# Substitutions in a minibinder against a Bacillaceae carbonic anhydrase

The binder covers a surface of a Bacillaceae carbonic anhydrase made mostly of β-strands and their adjoining loops. It is a 79-residue minibinder that lays its first strand along the target's C-terminal strand and its second between two others, with helices packed alongside. All structures and binding outcomes here are estimates from structure prediction, not measurements.

Target sequence: MKNLLFVHRNIANQVPTDDESFSASLFYALRHLNVNVIVFKGHTDCGGVKAAWSGNNEEELRGWIDKVRKNLPDHNLLKDVSMDELTRENVLSQVKQLQQHPIYKKYGQGVQMIGCLFHVESGELERVYPL

Starting binder sequence: MRYFLPNASARSPEERETARRQVAEFARESGVTDITPEQIAALAEELSRANPEREILLPDGEDDSPLGPVSSIAFRRRR

Predicted structure:
Amino acid sequence: MKNLLFVHRNIANQVPTDDESFSASLFYALRHLNVNVIVFKGHTDCGGVKAAWSGNNEEELRGWIDKVRKNLPDHNLLKDVSMDELTRENVLSQVKQLQQHPIYKKYGQGVQMIGCLFHVESGELERVYPL
Amino acid sequence: MRYFLPNASARSPEERETARRQVAEFARESGVTDITPEQIAALAEELSRANPEREILLPDGEDDSPLGPVSSIAFRRRR
Repeated sequence: MKNLLFVHRNIANQVPTDDESFSASLFYALRHLNVNVIVFKGHTDCGGVKAAWSGNNEEELRGWIDKVRKNLPDHNLLKDVSMDELTRENVLSQVKQLQQHPIYKKYGQGVQMIGCLFHVESGELERVYPL
Repeated sequence: MRYFLPNASARSPEERETARRQVAEFARESGVTDITPEQIAALAEELSRANPEREILLPDGEDDSPLGPVSSIAFRRRR
């Protein structure tokens, strides 16, 4: 009804260890809100994933887009990958990255992660993690 | 595994119940237990958002601005 979810939003749902906004949010959720499940949600037609894959280098976005690109598959290994596949991979990469996040490792014991992709064109929610 | 969340922009009572059942199944198949009906409903609303930034930038948009760079990481609060 009221604040049943604590939601952190950023471009392409990144979980960087070097970002104070995300790190503080994660700490607060785990230590003070006693959350028990973390849900990663991506969506098809994601502008952040598109920008990272196409090489958008606008100065104001460069640092963030580089974070997104670093977690996508090697461009040389996937010639005809779809944006949907890339977005799915981004969700999986963020799950794996959060599993190794120092704050999650310290305070996230027993906290389950799940991941999904919302297909904006069809209204279908796809389970991505656990596999 | 795909779960249909009908008519995300405007739901009838029946469509809301369908979305809740689908999200409950998603949570259950993902191994999530101990989740209340109210949390399922809140999650159904959050997971079906096509353009999260539309709430900030396009308050009356009905359809089709499908492009957004923003995605959500939701932390379910314990009751």

Substitutions always refer to the binder, and each design is built on the best design so far, initially the starting binder.

## 1. R2Y+R49I+P69Y+R78K

R2Y+R49I+P69Y+R78K, compared with the starting binder, is predicted to produce much looser binding. No reliable pose emerges. Binder R2, in the first strand, forms salt bridges with target E124 and E126, which tyrosine cannot replace. That loss is a plausible cause, but the accompanying loop substitutions may also contribute.

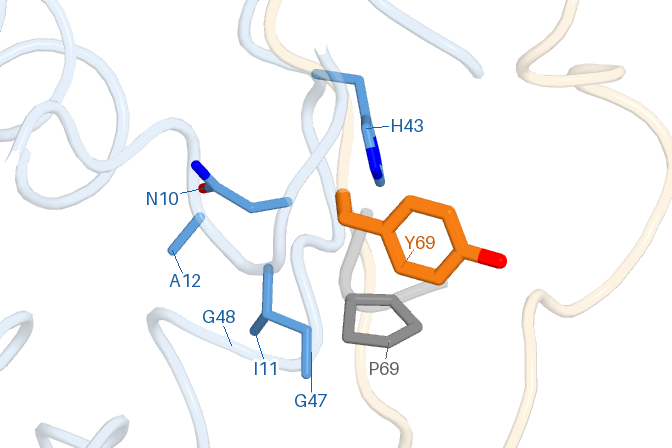
P69Y beside target N10, I11 and H43, with the old side chain gray, the new one orange and target residues blue. Throughout, dashed lines are the polar contacts of just the one model drawn; only those that persist from model to model count as bonds in the text.

## 2. V70W

With V70W, the binder is predicted to hold the target about as firmly as before. In the second strand, binder V70 hydrogen-bonds through its backbone to target H43, whereas tryptophan only grazes target N10. The large ring seems to find no pocket, and the substitution is not kept.

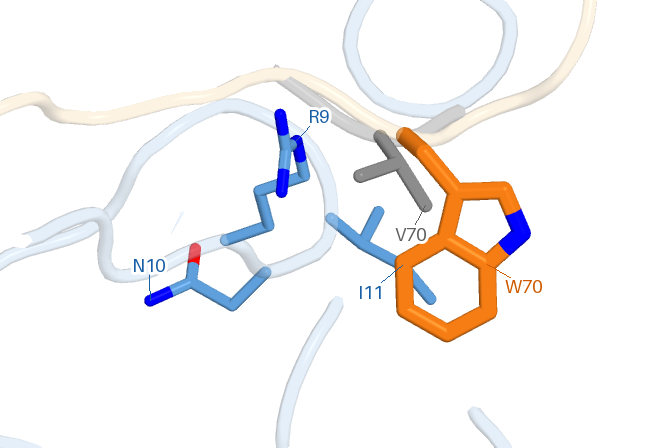
V70W near target R9, N10 and I11.

## 3. R2Q+F4Y+E29Q+S48A

The binder bearing R2Q+F4Y+E29Q+S48A is predicted to fall far short of the best design so far. Its placement becomes uncertain. Glutamine removes the charge that binder R2 offers target E124 and E126, again a possible cause. However, binder F4 rests on target G123, binder S48 on target F118 and binder E29 near target R127, so no single loss can be blamed.

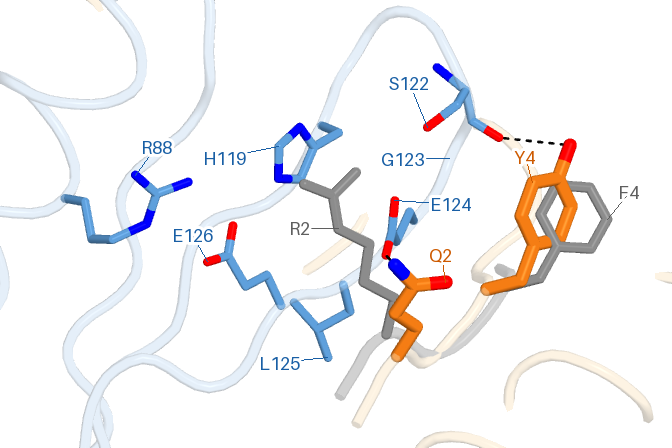
R2Q and F4Y with target H119, G123, E124 and E126.

## 4. M1F+Q39E+L43F+R78H

The M1F+Q39E+L43F+R78H change is predicted to be roughly neutral for binding. Binder F43, in the second helix, packs against target L5 and V39, which leucine only brushed, and binder H78 gains backbone hydrogen bonds with target L33 and N34. Contacts with target Q112, I114 and F118 are lost elsewhere, perhaps offsetting these gains. The starting binder stays in place.

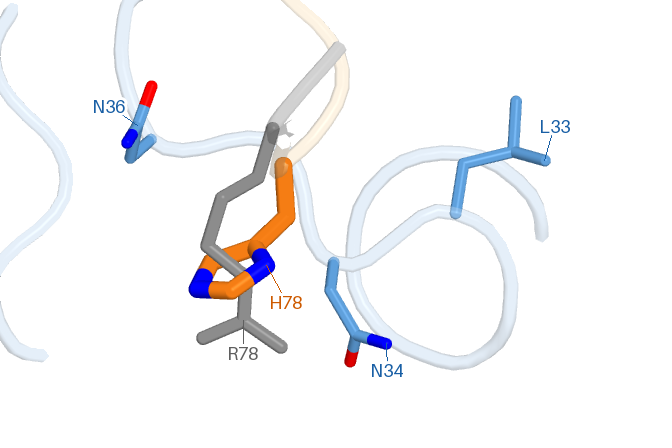
R78H beside target L33, N34 and N36.

## 5. L5P+A50R+G68S+I73L

In the presence of L5P+A50R+G68S+I73L, predicted binding is greatly diminished. The model cannot place this binder with confidence. Binder L5 packs against target F118 and L125 and shares a backbone hydrogen bond with target G123, an arrangement that proline, lacking an amide hydrogen, could disrupt. Arginine at binder position 50 might also crowd target V120, though neither effect is isolated.

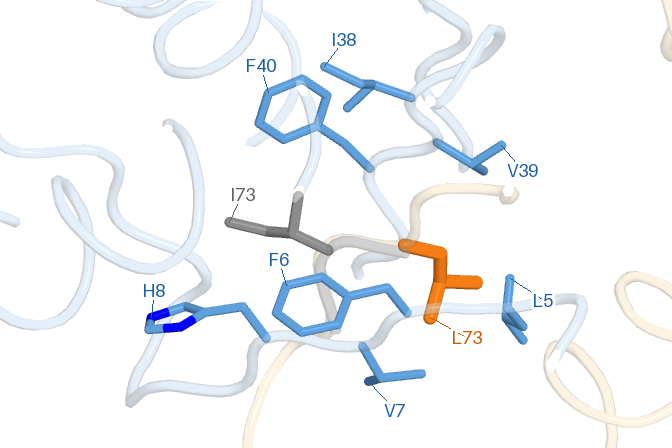
I73L among target V7, H8, I38 and F40.

## 6. F26Y+R78K

F26Y+R78K, compared with the best design so far, is predicted to reduce affinity sharply. No dependable complex is obtained. Binder F26, in the first helix, sits against target I114, C116, L125 and R127, a largely nonpolar patch where an added hydroxyl may lack room or a partner. Binder R78 makes little contact, but its replacement cannot be excluded as a cause.

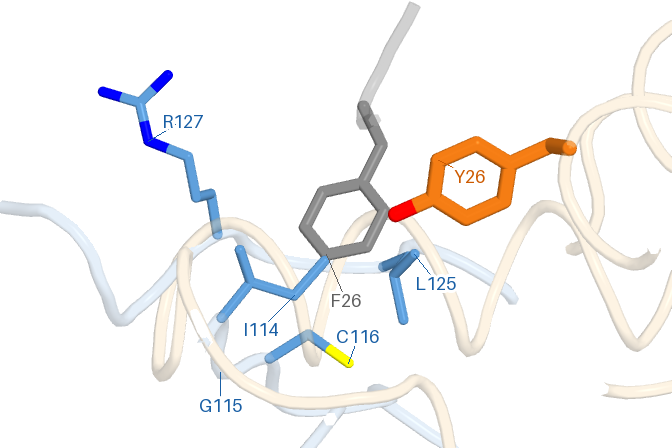
F26Y laid onto the earlier design's pose, beside target I114, C116, L125 and R127.

## 7. Y3F

Y3F in the binder is predicted to produce much looser binding than the best design so far. The pose is no longer well defined. Binder Y3, in the first strand, packs on target L125 and pairs with its backbone. Phenylalanine could in principle do both, so the contacts do not explain why removing the hydroxyl costs so much.

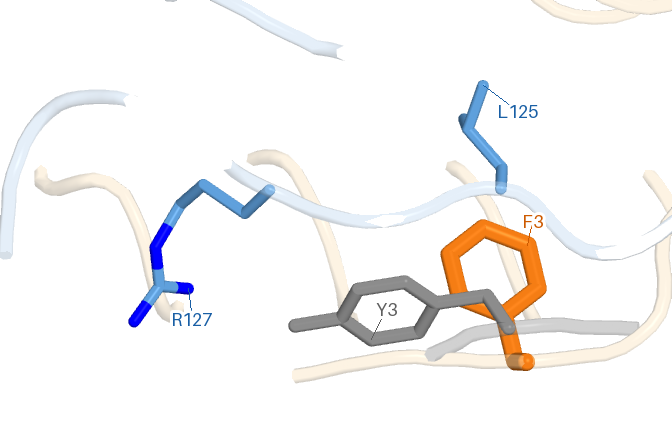
Y3F next to target L125 and R127.

## 8. D34I+L47D+I73L+R78L

With D34I+L47D+I73L+R78L, the binder is expected to hold the target far less firmly. It finds no convincing position. Binder L47, in the second helix, packs against target K41, C116 and L125, and partly burying an aspartate there would probably be costly. I73L, which alters the strand paired with target H8, also appears in design 5 but is never tested alone.

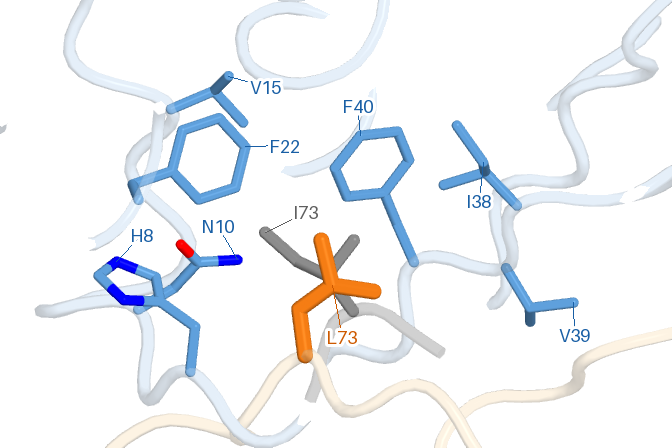
I73L with target H8, V15, F22 and F40.

## 9. F4L+F75D+R77V+R79M

The binder bearing F4L+F75D+R77V+R79M is predicted to underperform the best design so far. The pose shifts, although binder L4 still rests on target G123. Binder F75 had filled a hydrophobic site formed by target F6, L26, A29, V35 and I38, whereas aspartate merely skims target R9. Binder V77 loses arginine's hydrogen bonds to target N3 and L4. Together these losses probably unseat the second strand.

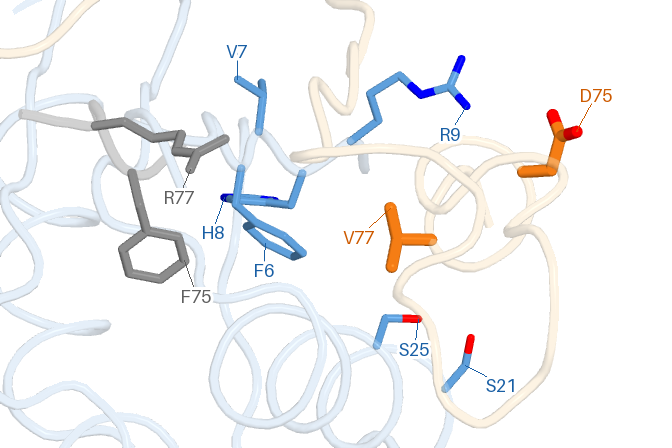
F75D and R77V near target F6, V7, H8 and R9, with the old binder laid onto the new pose.

## 10. R2Q+G68Q+P69F+S72E

The R2Q+G68Q+P69F+S72E change is predicted to hurt binding severely. The modelled arrangement is unreliable. As in design 3, binder position 2 loses the charge needed for its salt bridges. Binder S72 lies close to target V7, H8, R9 and K41, where glutamate might find a complementary charge but too little space. These effects cannot be separated.

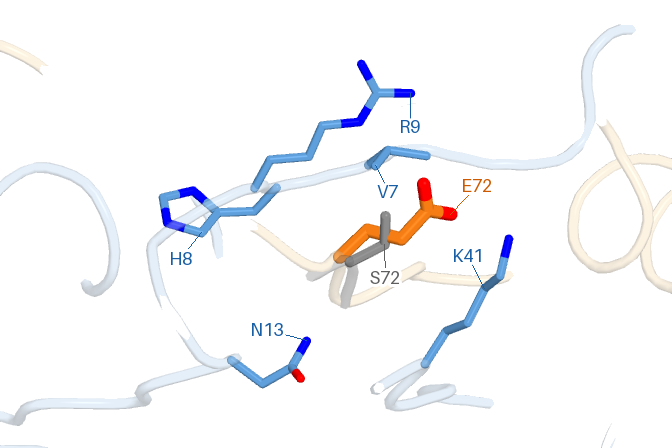
S72E among target V7, H8, R9 and K41.

## 11. R76L

In the presence of R76L, predicted binding is enhanced. Leucine keeps the second strand's packing on target L5 and V37, and arginine's hydrogen bond to target N36 gives way to a backbone pairing with that residue. Binder T33, Q39 and R78 gain hydrogen bonds to target Q112, N36 and N34, respectively, while binder S48 leaves target F118. A compact nonpolar side chain probably suits this hydrophobic spot better than a long, charged one. R76L is carried forward.

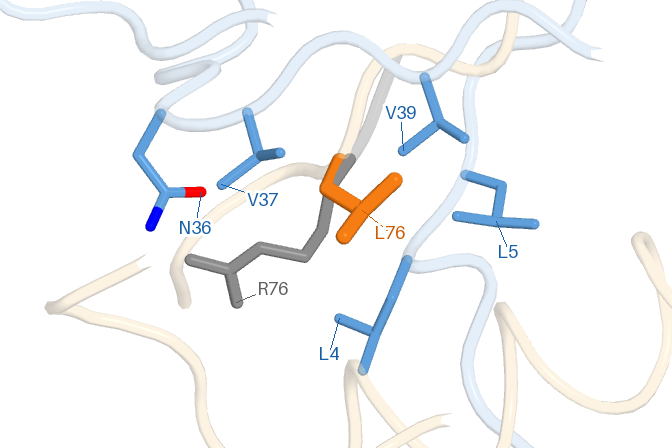
R76L against target L5, N36 and V37.

## 12. F26I+E29A+V32T+R78F

F26I+E29A+V32T+R78F, compared with the best design so far, is predicted to reduce affinity greatly. No trustworthy pose results. Isoleucine may underfill the patch covered by binder F26, and threonine adds a hydroxyl where binder V32 meets target V37 and I114. With design 6, this suggests that the patch is selective, although both designs also alter binder R78.

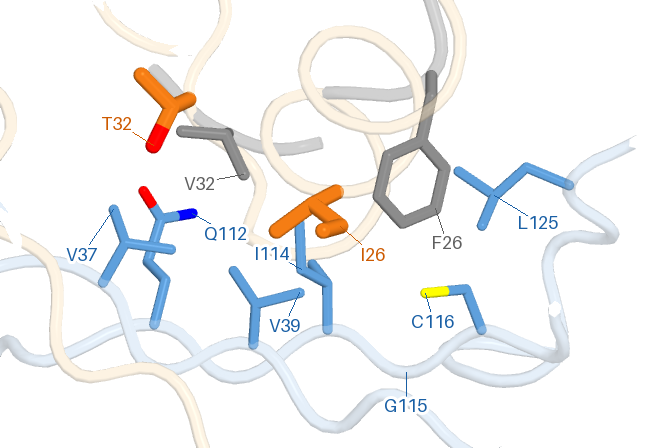
F26I and V32T laid onto the earlier design's pose, near target V37, I114, C116 and L125.

## 13. P69F+A74I

P69F+A74I in the binder is predicted to produce tighter binding than the best design so far. Binder I74 keeps alanine's backbone pairing with target V39 and adds packing on target L5 and V7, as suits a β-branched, strand-favoring residue. Binder F69 makes no persistent contact, so I74 is the likelier contributor, though it is not tested alone. Both substitutions are retained.

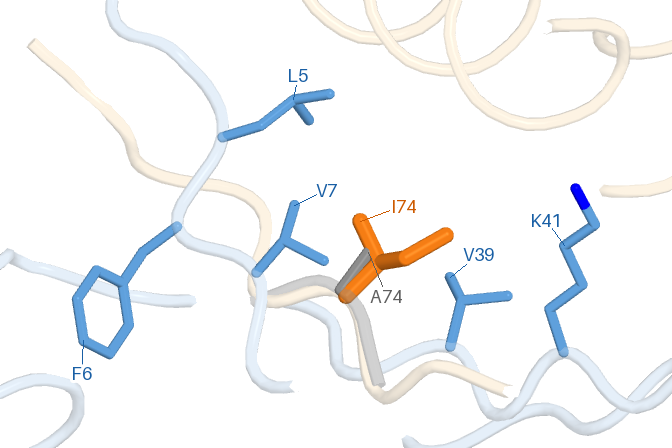
A74I beside target L5, V7 and V39.

## 14. V32A+D64M+I74V+R77S

With V32A+D64M+I74V+R77S, the binder is predicted to hold the target less firmly. Binder A32 scarcely reaches target I114, on which valine packed, and binder S77 loses arginine's hydrogen bond to target N3 and its packing on target L33. Binder V74 keeps the same partners as isoleucine, and position 64 stays off the interface. The shorter side chains plausibly leave a less complete fit.

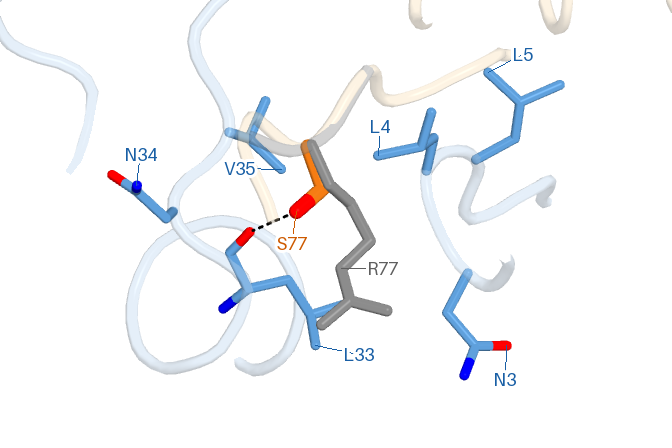
R77S with target N3, L4 and L33.

## 15. M1Q+A27L+G68R+V70L

The binder bearing M1Q+A27L+G68R+V70L is predicted to outperform the best design so far. Where glycine made no lasting contact, binder R68 in the fourth helix forms a salt bridge with target D45 and backbone hydrogen bonds with target H43 and G47. Binder L70 packs on target N10 and I11, whereas valine rested on target R9. Binder Q1 loses the backbone bond to target R127, and binder L27 only brushes target I114. The gain probably arises around binder positions 68 and 70, but all four substitutions advance together.

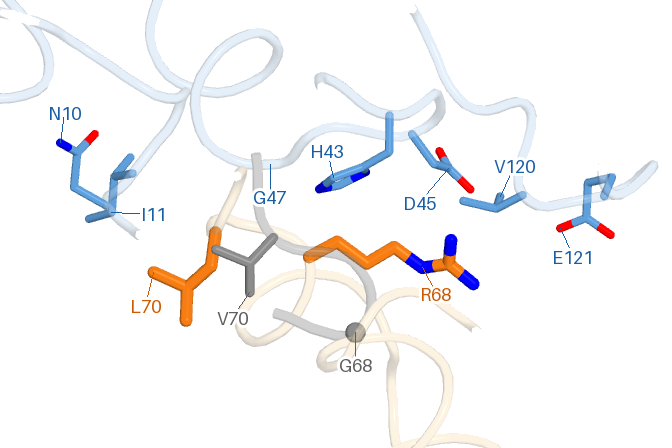
G68R and V70L near target N10, I11, H43, D45 and G47, with the old binder laid onto the new pose.

## 16. L67A

The L67A change is predicted to be about neutral for binding. Neither leucine nor alanine at this fourth-helix position touches the target consistently, which may explain the tolerance, although binder I73 loses its packing on target V15. The substitution is not adopted.

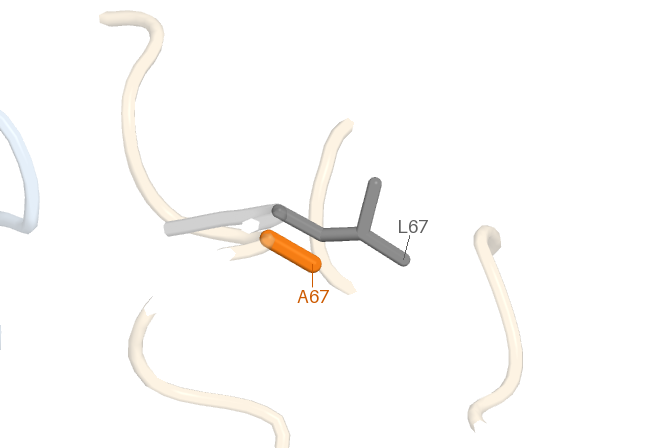
L67A, with no target residue close enough to be drawn.

## 17. Y3D+S72Y+F75H+R77K

In the presence of Y3D+S72Y+F75H+R77K, predicted binding is strongly diminished. Binder D3 loses tyrosine's packing and backbone pairing with target L125, and neighboring binder R2 stops packing on target H119 and E124. Binder H75 stays in the hydrophobic site but is more polar and no longer reaches target L26. Binder Y72 adds packing and binder K77 keeps most of arginine's contacts, so positions 3 and 75 are the likelier causes.

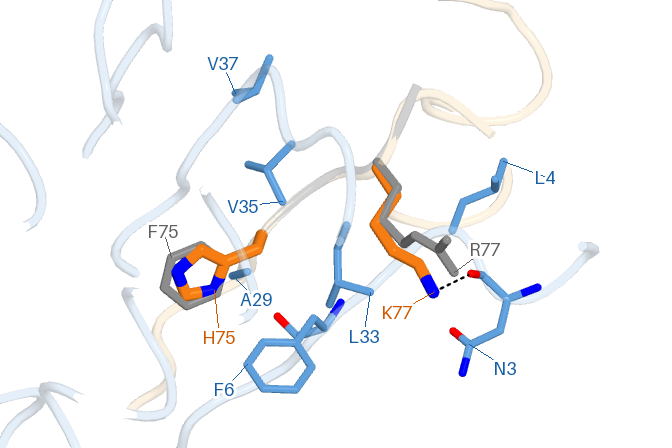
F75H and R77K among target N3, L4, F6, A29 and V35.

## Final design and target preferences

Design 15 is the best overall, combining M1Q+A27L+G68R+P69F+V70L+A74I+R76L. It is predicted to bind far better than the starting binder, with a confidently modelled interface in which binder F69 now packs on target I11, G47 and G48.

Final binder sequence: QRYFLPNASARSPEERETARRQVAEFLRESGVTDITPEQIAALAEELSRANPEREILLPDGEDDSPLRFLSSIIFLRRR

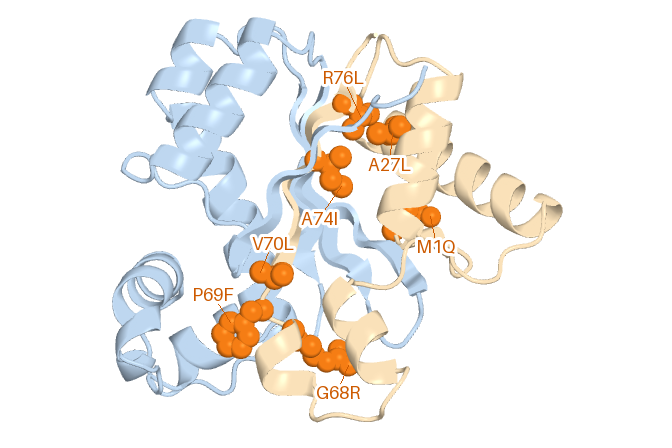
The final complex, with the target pale blue, the binder pale orange and side chains that differ from the start shown as orange spheres.

The predictions favor a second strand that pairs with the target's backbone and carries nonpolar side chains: isoleucine at binder position 74 and leucine at 76 over target L5, V7 and V37, and phenylalanine at 75 in the site around target F6 and I38. On the other side of the interface, they favor keeping binder Y3 and L5 on target L125, and binder F26 and V32 on target I114.

Charge appears most useful where it has a partner, as with binder R2 at target E124 and E126 and binder R68 at target D45. Binder R77 seems to secure the strand's end at target N3 and L33.

The predictions argue against losing the Y3 hydroxyl and, less directly because these substitutions come in groups, against neutralizing binder R2, placing proline at position 5, shortening V32, or putting polar groups at positions 26, 47 and 75.